Engineer: The target is a periplasmic protein from Enterobacterales, possibly a single domain of it. The site spans several helices and a loop toward the N-terminus, and the binder is an antibody Fv.

Target sequence: MKFPTIVLGLSSFIFSGMTLAAETTMQPEAITSALNLNKEQKSELIKLHASAEQCMNNIDAGKYQPKLFLEMIKKGQVDDAVFTQQITIQNELHTQAAHCRITYYTSISNMLTKAQKQKLLEMYQKGQ

Starting design: VH: QITLKESGPTLVKPTQTLTLTCTVSGFKVAMWAMHWIRQPPGKALEWLGVILEFEQTAYNAAFMSRLTITKDNSKNQVVLTMNNMDPVDTATYYCARASPGSPLIAYWGQGTLVTVSS VL: DIQMTQSPSSLSASVGDRVTITCKASQDISNKLAWYQQKPGKAPKLLIYDAKILRTGVPDRFSGSGYGTDFTFTISSLQPEDIATYFCQQDYSLPFTFGQGTKLEIK

This is the structural model for those sequences.
């Protein structure tokens, strides 16, 4: 079952789910260019990006079993308990990924000038 | 250290089913969009399909009828199955991971050459 | 599907030369174009995304430009290690599609 892109704020070209942005707004090269970062800011950004990737890699998706939705369709019957369980797991994964993303942008903000922060806010909003 | 490695048969006979496995380290496949791309000898890359973090899939229409991509989260693997192989399907097959929050295909496996012949 | 037409198909140049490769999309793809380098027997290496953004670790002699349908990849001063095939790719819509490549050789 595909999730609606409108619900996740993604187009059909941008994959729904945990890898969320329609744009390259999390990419360190795009951020460096857009904010005109100096050498020290760029070096720190590379470290923050590595931490964000590790944050995502620490998310445990092992309980998510989308095959169970296929079984409901095959039987022609919704199992409300299984449906609710699997949707709850999916929402928890989304919450953890969103937290990784906001932590990344917040950490970047701490090393920026006021003008650079304004640009960062615009980039964050575009990737929502 | 992110790594991806394709494994499976290097020789397949026409009409047989190809199964390739992408084994990764340095990340959990469950949380990432994973792509399969192939390159026939001397020709352009062809995008085959993608499996997303919630295991939804999208396939290139040219291959959709005989292509299946699945994840095995417990083994940290992505699996390509392609039915009814033909000599024109001879190619190097790559698995790849998207970048965070992006459609960019930034992390590629080494590729595995699959030859389809009698 | 979006067709990506790349030219030239092959190119021979001397060390130090400026090299230019073009890529044309069959429809407007905004800035959603990537450039890859592929050496024989190796996977493609992403050099440039969003038409002009250099990936970290890519030498600054590589550059890209363009928007819409017409895109250009440039090596400002060719080096011996730049012998490879270069591909464009659109990531505007699925299926992702690639140019057929430009084989670059040193004279």
């Amino acid at each position: 079952m595909k999730f609606p892109t409108i619900v996740l704020g993604l187009s059909s070209f941008i994959f729904s789910g945990m890898t969320l942005a329609a744009e390259t707004t999390m990419q360190p090269e795009a951020i460096t260019s857009a904010l005109n970062l100096n050498k020290e800011q760029k070096s720190e950004l590379i470290k923050l990006h590595a931490s964000a990737e590790q944050c995502m890699n620490n998310i445990d998706a092992g309980k998510y079993q989308p095959k169970l939705f296929l079984e409901m369709i095959k039987k022609g019957q919704v199992d409300d308990a299984v449906f609710t369980q699997q949707i709850t797991i999916q929402n928890e994964l989304h919450t953890q990924a969103a937290h990784c993303r906001i932590t990344y942008y917040t950490s970047i903000s701490n090393m920026l000038t006021k003008a650079q922060k304004q640009k960062l806010l615009e980039m964050y909003q575009k990737g929502q | 250290q992110i790594t991806l490695k394709e494994s499976g048969p290097t020789l397949v006979k026409p009409t047989q089913t190809l199964t390739l496995t992408c084994t990764v380290s340095g990340f959990k496949v469950a949380m990432w969009a994973m792509h399969w791309i192939r390159q026939p000898p001397g020709k352009a890359l062809e995008w085959l399909g993608v499996i997303l973090e919630f295991e939804q899939t999208a396939y290139n229409a040219a291959f959709m009828s005989r292509l299946t991509i699945t994840k095995d989260n417990s083994k940290n693997q992505v699996v390509l199955t392609m039915n009814n192989m033909d000599p024109v399907d001879t190619a190097t097959y790559y698995c790849a991971r998207a970048s965070p929050g992006s459609p960019l295909i930034a992390y590629w496996g080494q590729g595995t050459l699959v030859t389809v012949s009698s | 599907d979006i067709q990506m037409t790349q030219s030239p198909s092959s190119l021979s140049a001397s060390v130090g030369d400026r090299v230019t490769i073009t890529c044309k999309a069959s429809q407007d793809i905004s800035n959603k174009l990537a450039w890859y380098q592929q050496k024989p027997g190796k996977a493609p290496k992403l050099l440039i995304y969003d038409a002009k953004i250099l990936r970290t670790g890519v030498p600054d002699r590589f550059s890209g430009s363009g928007y819409g349908t017409d895109f250009t990849f440039t090596i400002s001063s060719l080096q011996p290690e730049d012998i490879a095939t270069y591909f464009c790719q659109q990531d505007y819509s699925l299926p992702f599609t690639f140019g057929q490549g430009t084989k670059l050789e040193i004279k």

Analyst: All structures and outcomes here are computed by a model, so they are plausible but unmeasured. Numbering is sequential along each chain. At the start, heavy-chain Trp32 lies against target Met56 and hydrogen-bonds to Asn57, while heavy-chain Arg97 forms a salt bridge with target Glu53. The light chain covers the target from Glu23 to Ala30.

Engineer: What does heavy-chain G101S, in CDR-H3, do?

Analyst: It is expected to hurt. Gly101 grazes target Glu23 and Met26, and with serine the model cannot place the antibody reliably. The loop may need glycine's flexibility.

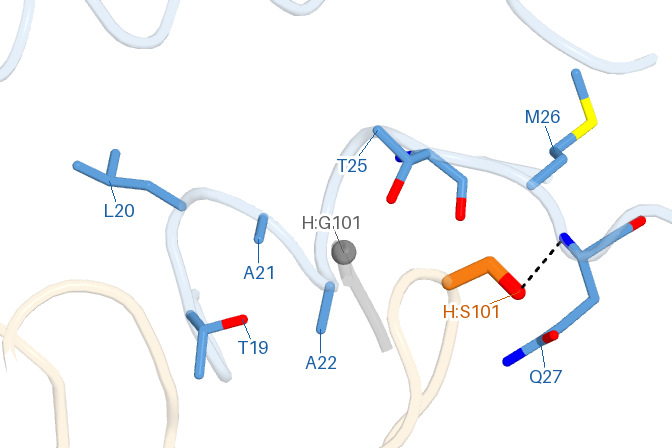
Heavy-chain G101S, with the old residue gray and the new orange, near target Ala22, Met26 and Gln27 in blue. Only one of the repeated predictions is pictured each time, with dashes for its possible hydrogen bonds; a bond that most other predictions lack is treated as absent in the text.

Engineer: And heavy-chain M31F in CDR-H1 with E53W in CDR-H2?

Analyst: That mutant comes out behind in the prediction. Met31 rests on target Ile59 and Ala61, while heavy-chain Glu53 has no lasting partner. The two rings may be too bulky, but there is no dependable pose to show it.

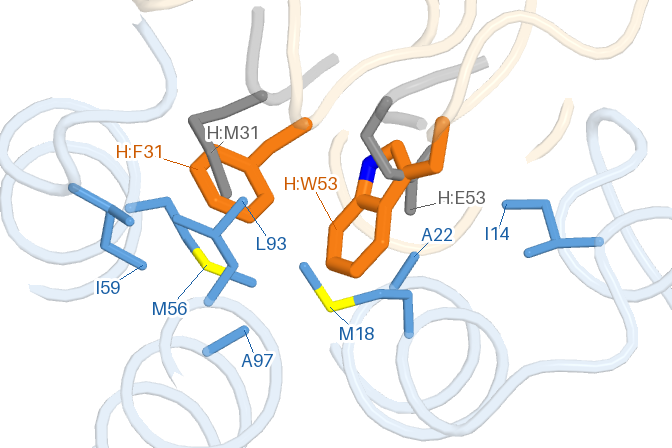
Heavy-chain M31F and E53W near target Ile14, Met56, Ile59 and Leu93.

Engineer: What about heavy-chain P103L and Y107N, both in CDR-H3?

Analyst: They are expected to help, and become the baseline. Leu103 brushes target Leu20 and Ala22, where proline makes no regular contact, and Asn107 gives up tyrosine's hydrogen bond to target Glu53. The antibody shifts, bringing heavy-chain Trp32 against that glutamate and letting light-chain Lys32 bond to the backbone of target Ala22. This new seating may explain the gain, though neither edit can be credited alone.

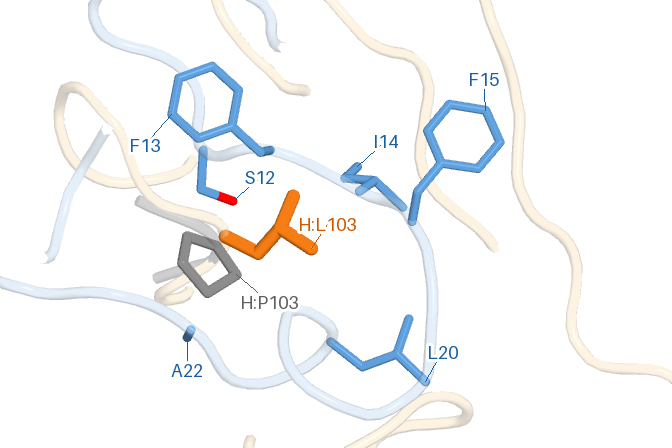
Heavy-chain P103L near target Ile14, Leu20 and Ala22.

Engineer: How do heavy-chain E55D in CDR-H2 and S99A in CDR-H3 fare?

Analyst: They come out ahead in the prediction and are carried forward. The shorter acid still sits against target Pro66, and alanine skims target Gln27 just as serine does. The contacts don't explain the improvement.

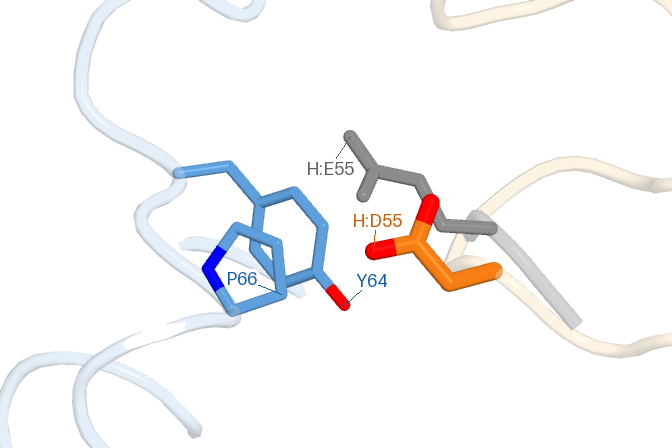
Heavy-chain E55D beside target Tyr64 and Pro66.

Engineer: What of heavy-chain M31Y together with L52I in CDR-H2?

Analyst: The pair is predicted to weaken binding. In this baseline, Met31 lies on target Leu8 and Leu93. Tyrosine meets target Ile59, Leu93 and Ala97 and hydrogen-bonds to His94, while Ile52 reaches target Leu10, where leucine has no stable contact. These added contacts leave the loss unexplained.

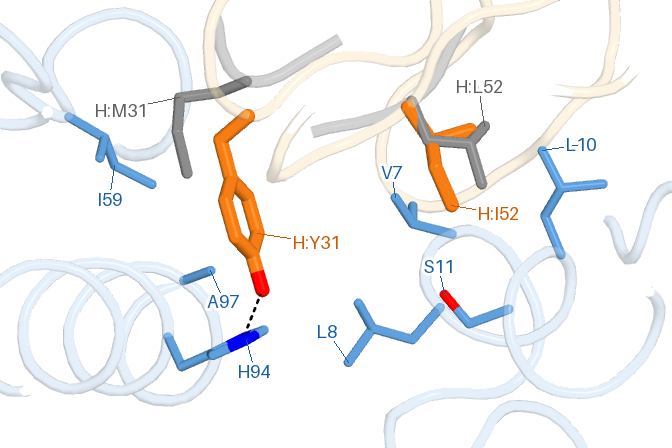
Heavy-chain M31Y and L52I near target Leu10, Ile59, His94 and Ala97.

Engineer: Suppose heavy-chain G101F is paired with light-chain K32S, in CDR-L1?

Analyst: That mutant is far less likely to bind, by the model. Gly101 now makes backbone hydrogen bonds with target Gly9 and Leu10. Phenylalanine instead lodges among helix residues including target Met56 and Tyr104, and the pose moves. The short serine loses lysine's hold on target Ala21 and Ala22. Either loss of backbone bonding could be responsible.

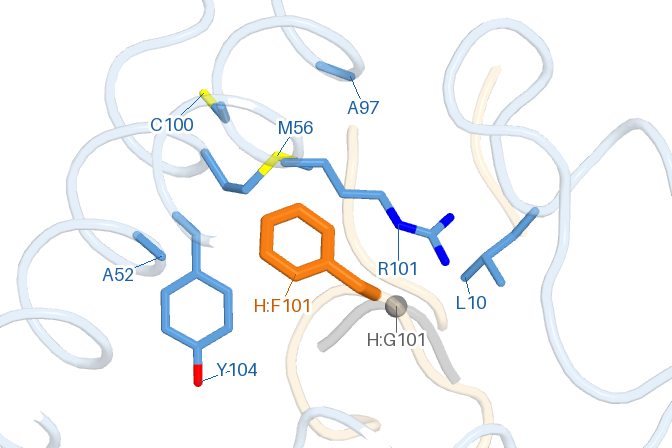
Heavy-chain G101F among target Ala52, Met56, Arg101 and Tyr104.

Engineer: What does heavy-chain P100G, in CDR-H3, do alone?

Analyst: It is predicted to be very harmful. Proline presses against target Leu10, His49 and Glu53. Glycine keeps only the backbone hydrogen bond to target Gln27, and the antibody shifts, losing bonds to target Ala22 and Glu23. Removing the ring probably costs both packing and loop stiffness.

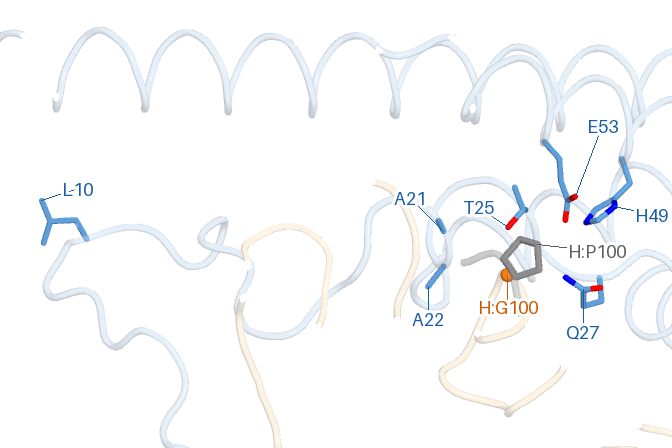
Heavy-chain P100G near target Leu10, Gln27, His49 and Glu53.

Engineer: And heavy-chain P100D with L103I?

Analyst: This comes out far behind in the prediction. Aspartate keeps the bond to target Gln27 but trades proline's packing for contact with target Thr25 and a salt bridge to Arg101. Residue 103 moves from target Leu20 and Ala22 to Ile14 and Phe15 as the pose changes. The salt bridge may not repay the cost of burying a charge, though the edits aren't separated.

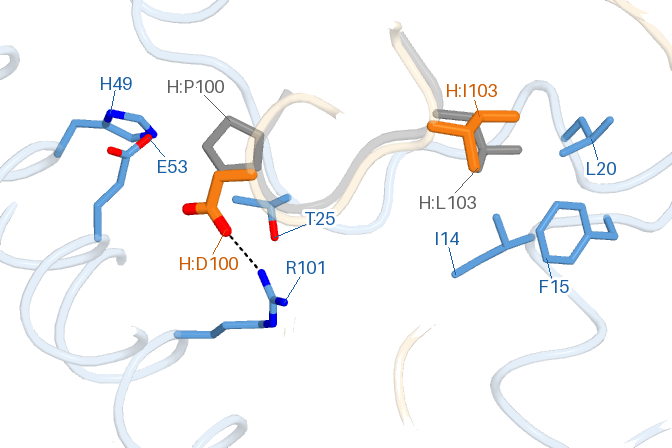
Heavy-chain P100D and L103I near target Ile14, Phe15, Thr25 and Arg101.

Engineer: In CDR-L2, how about light-chain D50K and R55Y?

Analyst: They are expected to hurt badly. Asp50 hydrogen-bonds to target Thr24, and Arg55 lightly touches target Glu29. The mutant has no trustworthy pose. A long, positive lysine plausibly cannot replace aspartate's bond, but the tyrosine may also contribute.

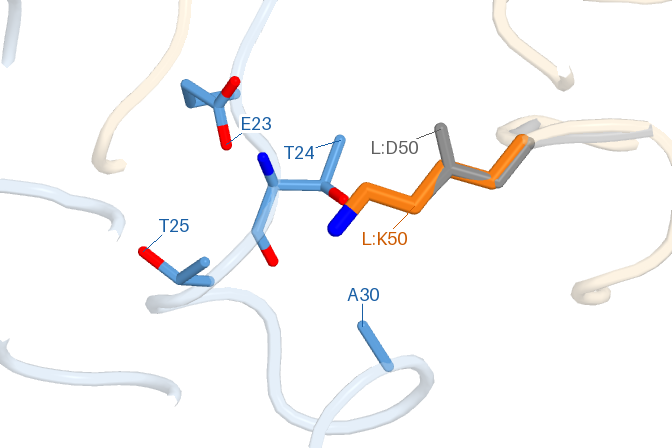
Light-chain D50K, laid onto the baseline's pose, near target Glu23, Thr24 and Thr25.

Engineer: And light-chain L54H, in the same loop?

Analyst: It is predicted to be harmless but no help, so the baseline keeps leucine. Both residues only graze target Glu29, which suggests that this side chain contributes little.

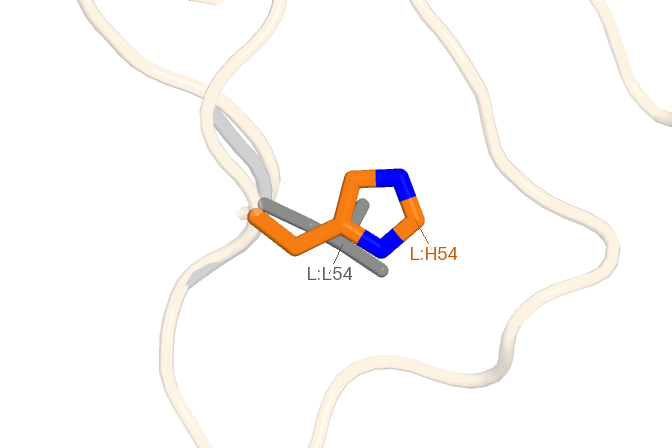
Light-chain L54H, with no target residue close enough to be drawn.

Engineer: What happens with heavy-chain S102E and L103M, in CDR-H3?

Analyst: Binding is predicted to weaken sharply. Ser102 hydrogen-bonds to the backbone of target Glu23, and Leu103 nestles against target Leu20 and Ala22. The model finds no convincing placement for the mutant. Glutamate lacks serine's hydroxyl and would put one acid near another, a possible cause, although methionine cannot be cleared.

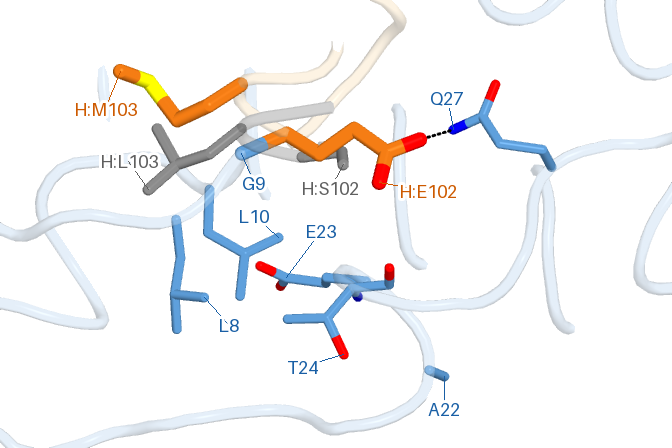
Heavy-chain S102E and L103M near target Leu10, Ala22, Glu23 and Gln27.

Engineer: What about heavy-chain P100F?

Analyst: It is predicted to strengthen binding greatly, and joins the baseline. The backbone bond to target Gln27 stays. Where proline meets target Leu10, His49 and Glu53, phenylalanine reaches Met26, His49, Ala52, Met56, Arg101 and Tyr104. The large ring appears to fill a mostly nonpolar pocket, which glycine cannot fill and aspartate suits poorly. Heavy-chain Trp32 also gains contact with target Met56, while heavy-chain Asp55 leaves target Pro66.

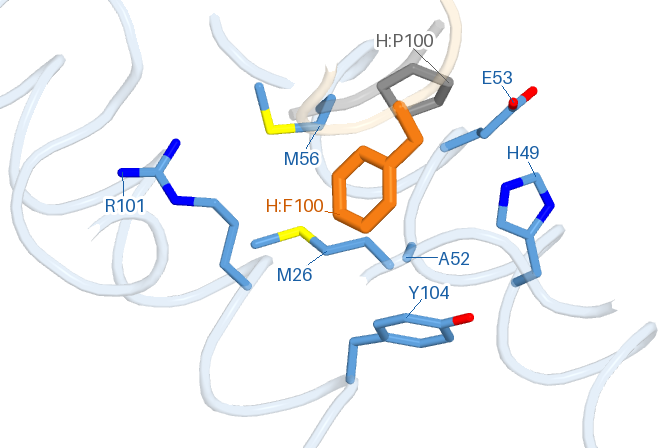
Heavy-chain P100F among target Met26, His49, Ala52, Met56, Arg101 and Tyr104.

Engineer: How does heavy-chain F27L, in CDR-H1, do with light-chain K32I?

Analyst: The prediction puts it far behind. Either residue at heavy-chain 27 only skims target Asn57. Isoleucine stays near target Ala21 and Ala22 but lacks the amine that bonds lysine to the Ala22 backbone. That may be the cost, though F27L could also disturb its own loop.

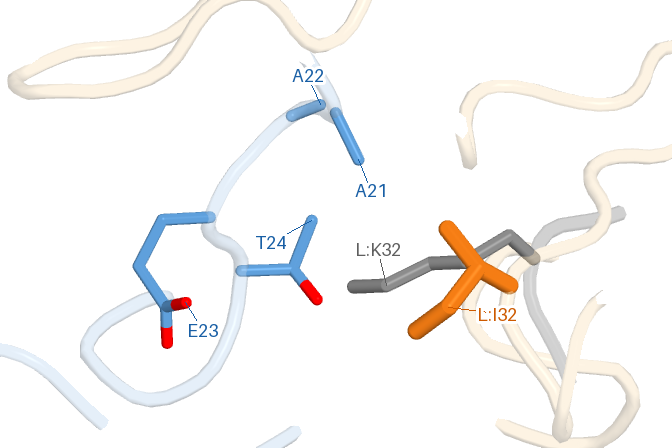
Light-chain K32I beside target Ala21, Ala22 and Glu23.

Engineer: And heavy-chain S102D by itself?

Analyst: It makes binding less likely, by the model. Aspartate hydrogen-bonds to target Gln27 in place of the Glu23 backbone, and heavy-chain Glu53 loses its bonds to the backbone of target Leu10 and Ser11. The new bond seems a poor exchange.

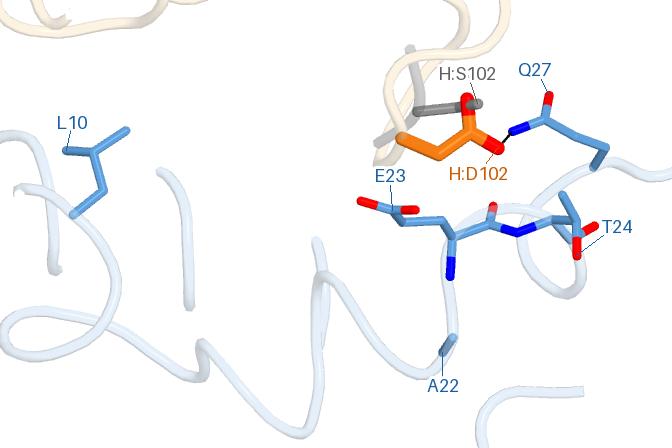
Heavy-chain S102D near target Leu10, Glu23 and Gln27.

Engineer: What does heavy-chain S102W do?

Analyst: Tryptophan is expected to hurt a great deal. It leans on target Thr25 without serine's bond to Glu23. Heavy-chain Leu103 loses target Ala22, and heavy-chain Glu53 again loses its bonds, despite new light-chain contacts with target Leu20. Taken with both acids, this suggests the position needs a small hydrogen-bond donor.

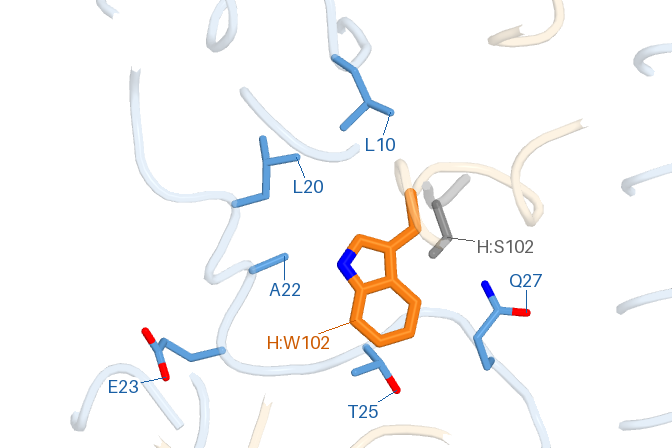
Heavy-chain S102W near target Leu20, Ala22, Glu23 and Thr25.

Engineer: And heavy-chain V29I, in CDR-H1, with light-chain K32S?

Analyst: Together they are predicted to be very harmful. Neither valine nor isoleucine engages the target steadily, though nearby heavy-chain Gly26 loses its bond to target Asn57. Serine just brushes target Ala21 and drops the bond to Ala22. Every replacement of light-chain Lys32 loses that bond and fares badly, which implicates it, but each comes with another edit.

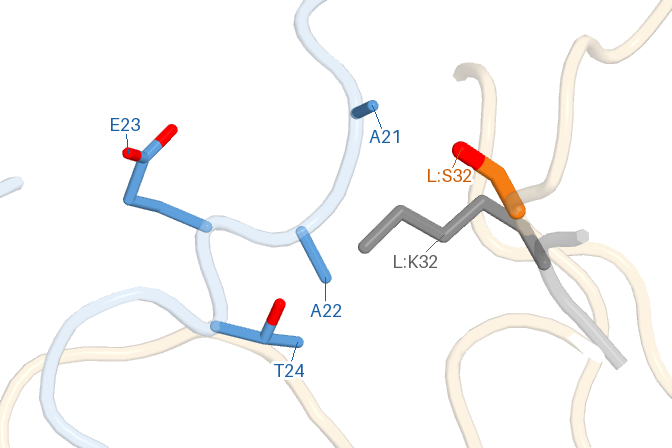
Light-chain K32S beside target Ala21, Ala22 and Glu23.

Engineer: Which design is best overall?

Analyst: The one carrying heavy-chain E55D, S99A, P100F, P103L and Y107N. It comes out far ahead of the start in the prediction, with a confidently modelled interface.

Final design: VH: QITLKESGPTLVKPTQTLTLTCTVSGFKVAMWAMHWIRQPPGKALEWLGVILEFDQTAYNAAFMSRLTITKDNSKNQVVLTMNNMDPVDTATYYCARAAFGSLLIANWGQGTLVTVSS VL: DIQMTQSPSSLSASVGDRVTITCKASQDISNKLAWYQQKPGKAPKLLIYDAKILRTGVPDRFSGSGYGTDFTFTISSLQPEDIATYFCQQDYSLPFTFGQGTKLEIK

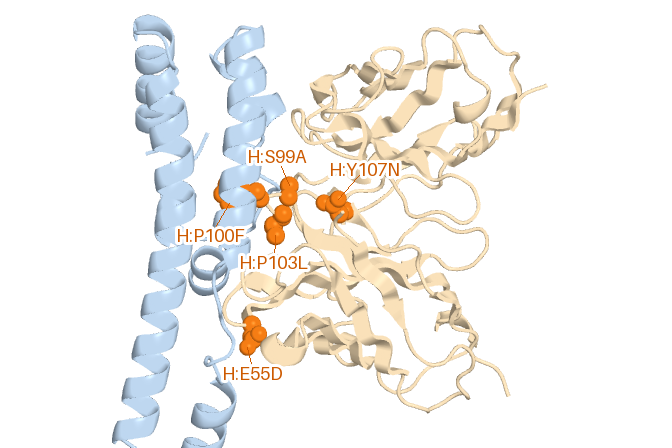
The whole final complex, with the target pale blue, the binder pale orange and side chains that differ from the start as orange spheres.

Engineer: So what does this target want from a binder?

Analyst: Most clearly, the predictions favor a large aromatic ring at heavy-chain 100, among target His49, Met56 and Tyr104. Beside it, heavy-chain Trp32 covers target Met56, and heavy-chain Arg97 pairs with target Glu53.

Along the target's loop, they favor well-placed hydrogen bonds: heavy-chain Ser102 to the Glu23 backbone and, on the weaker evidence of paired edits, light-chain Lys32 to Ala22 and light-chain Asp50 to Thr24. Heavy-chain Leu103 adds nonpolar packing there, while light-chain Tyr49 and Thr56 bond to target Glu29.

In the heavy chain, they disfavor glycine or an acid at 100, replacing Gly101, an acid or a bulky ring at 102, and possibly aromatics at 31. Extra contacts seldom seem to make up for lost hydrogen bonds to the target's backbone.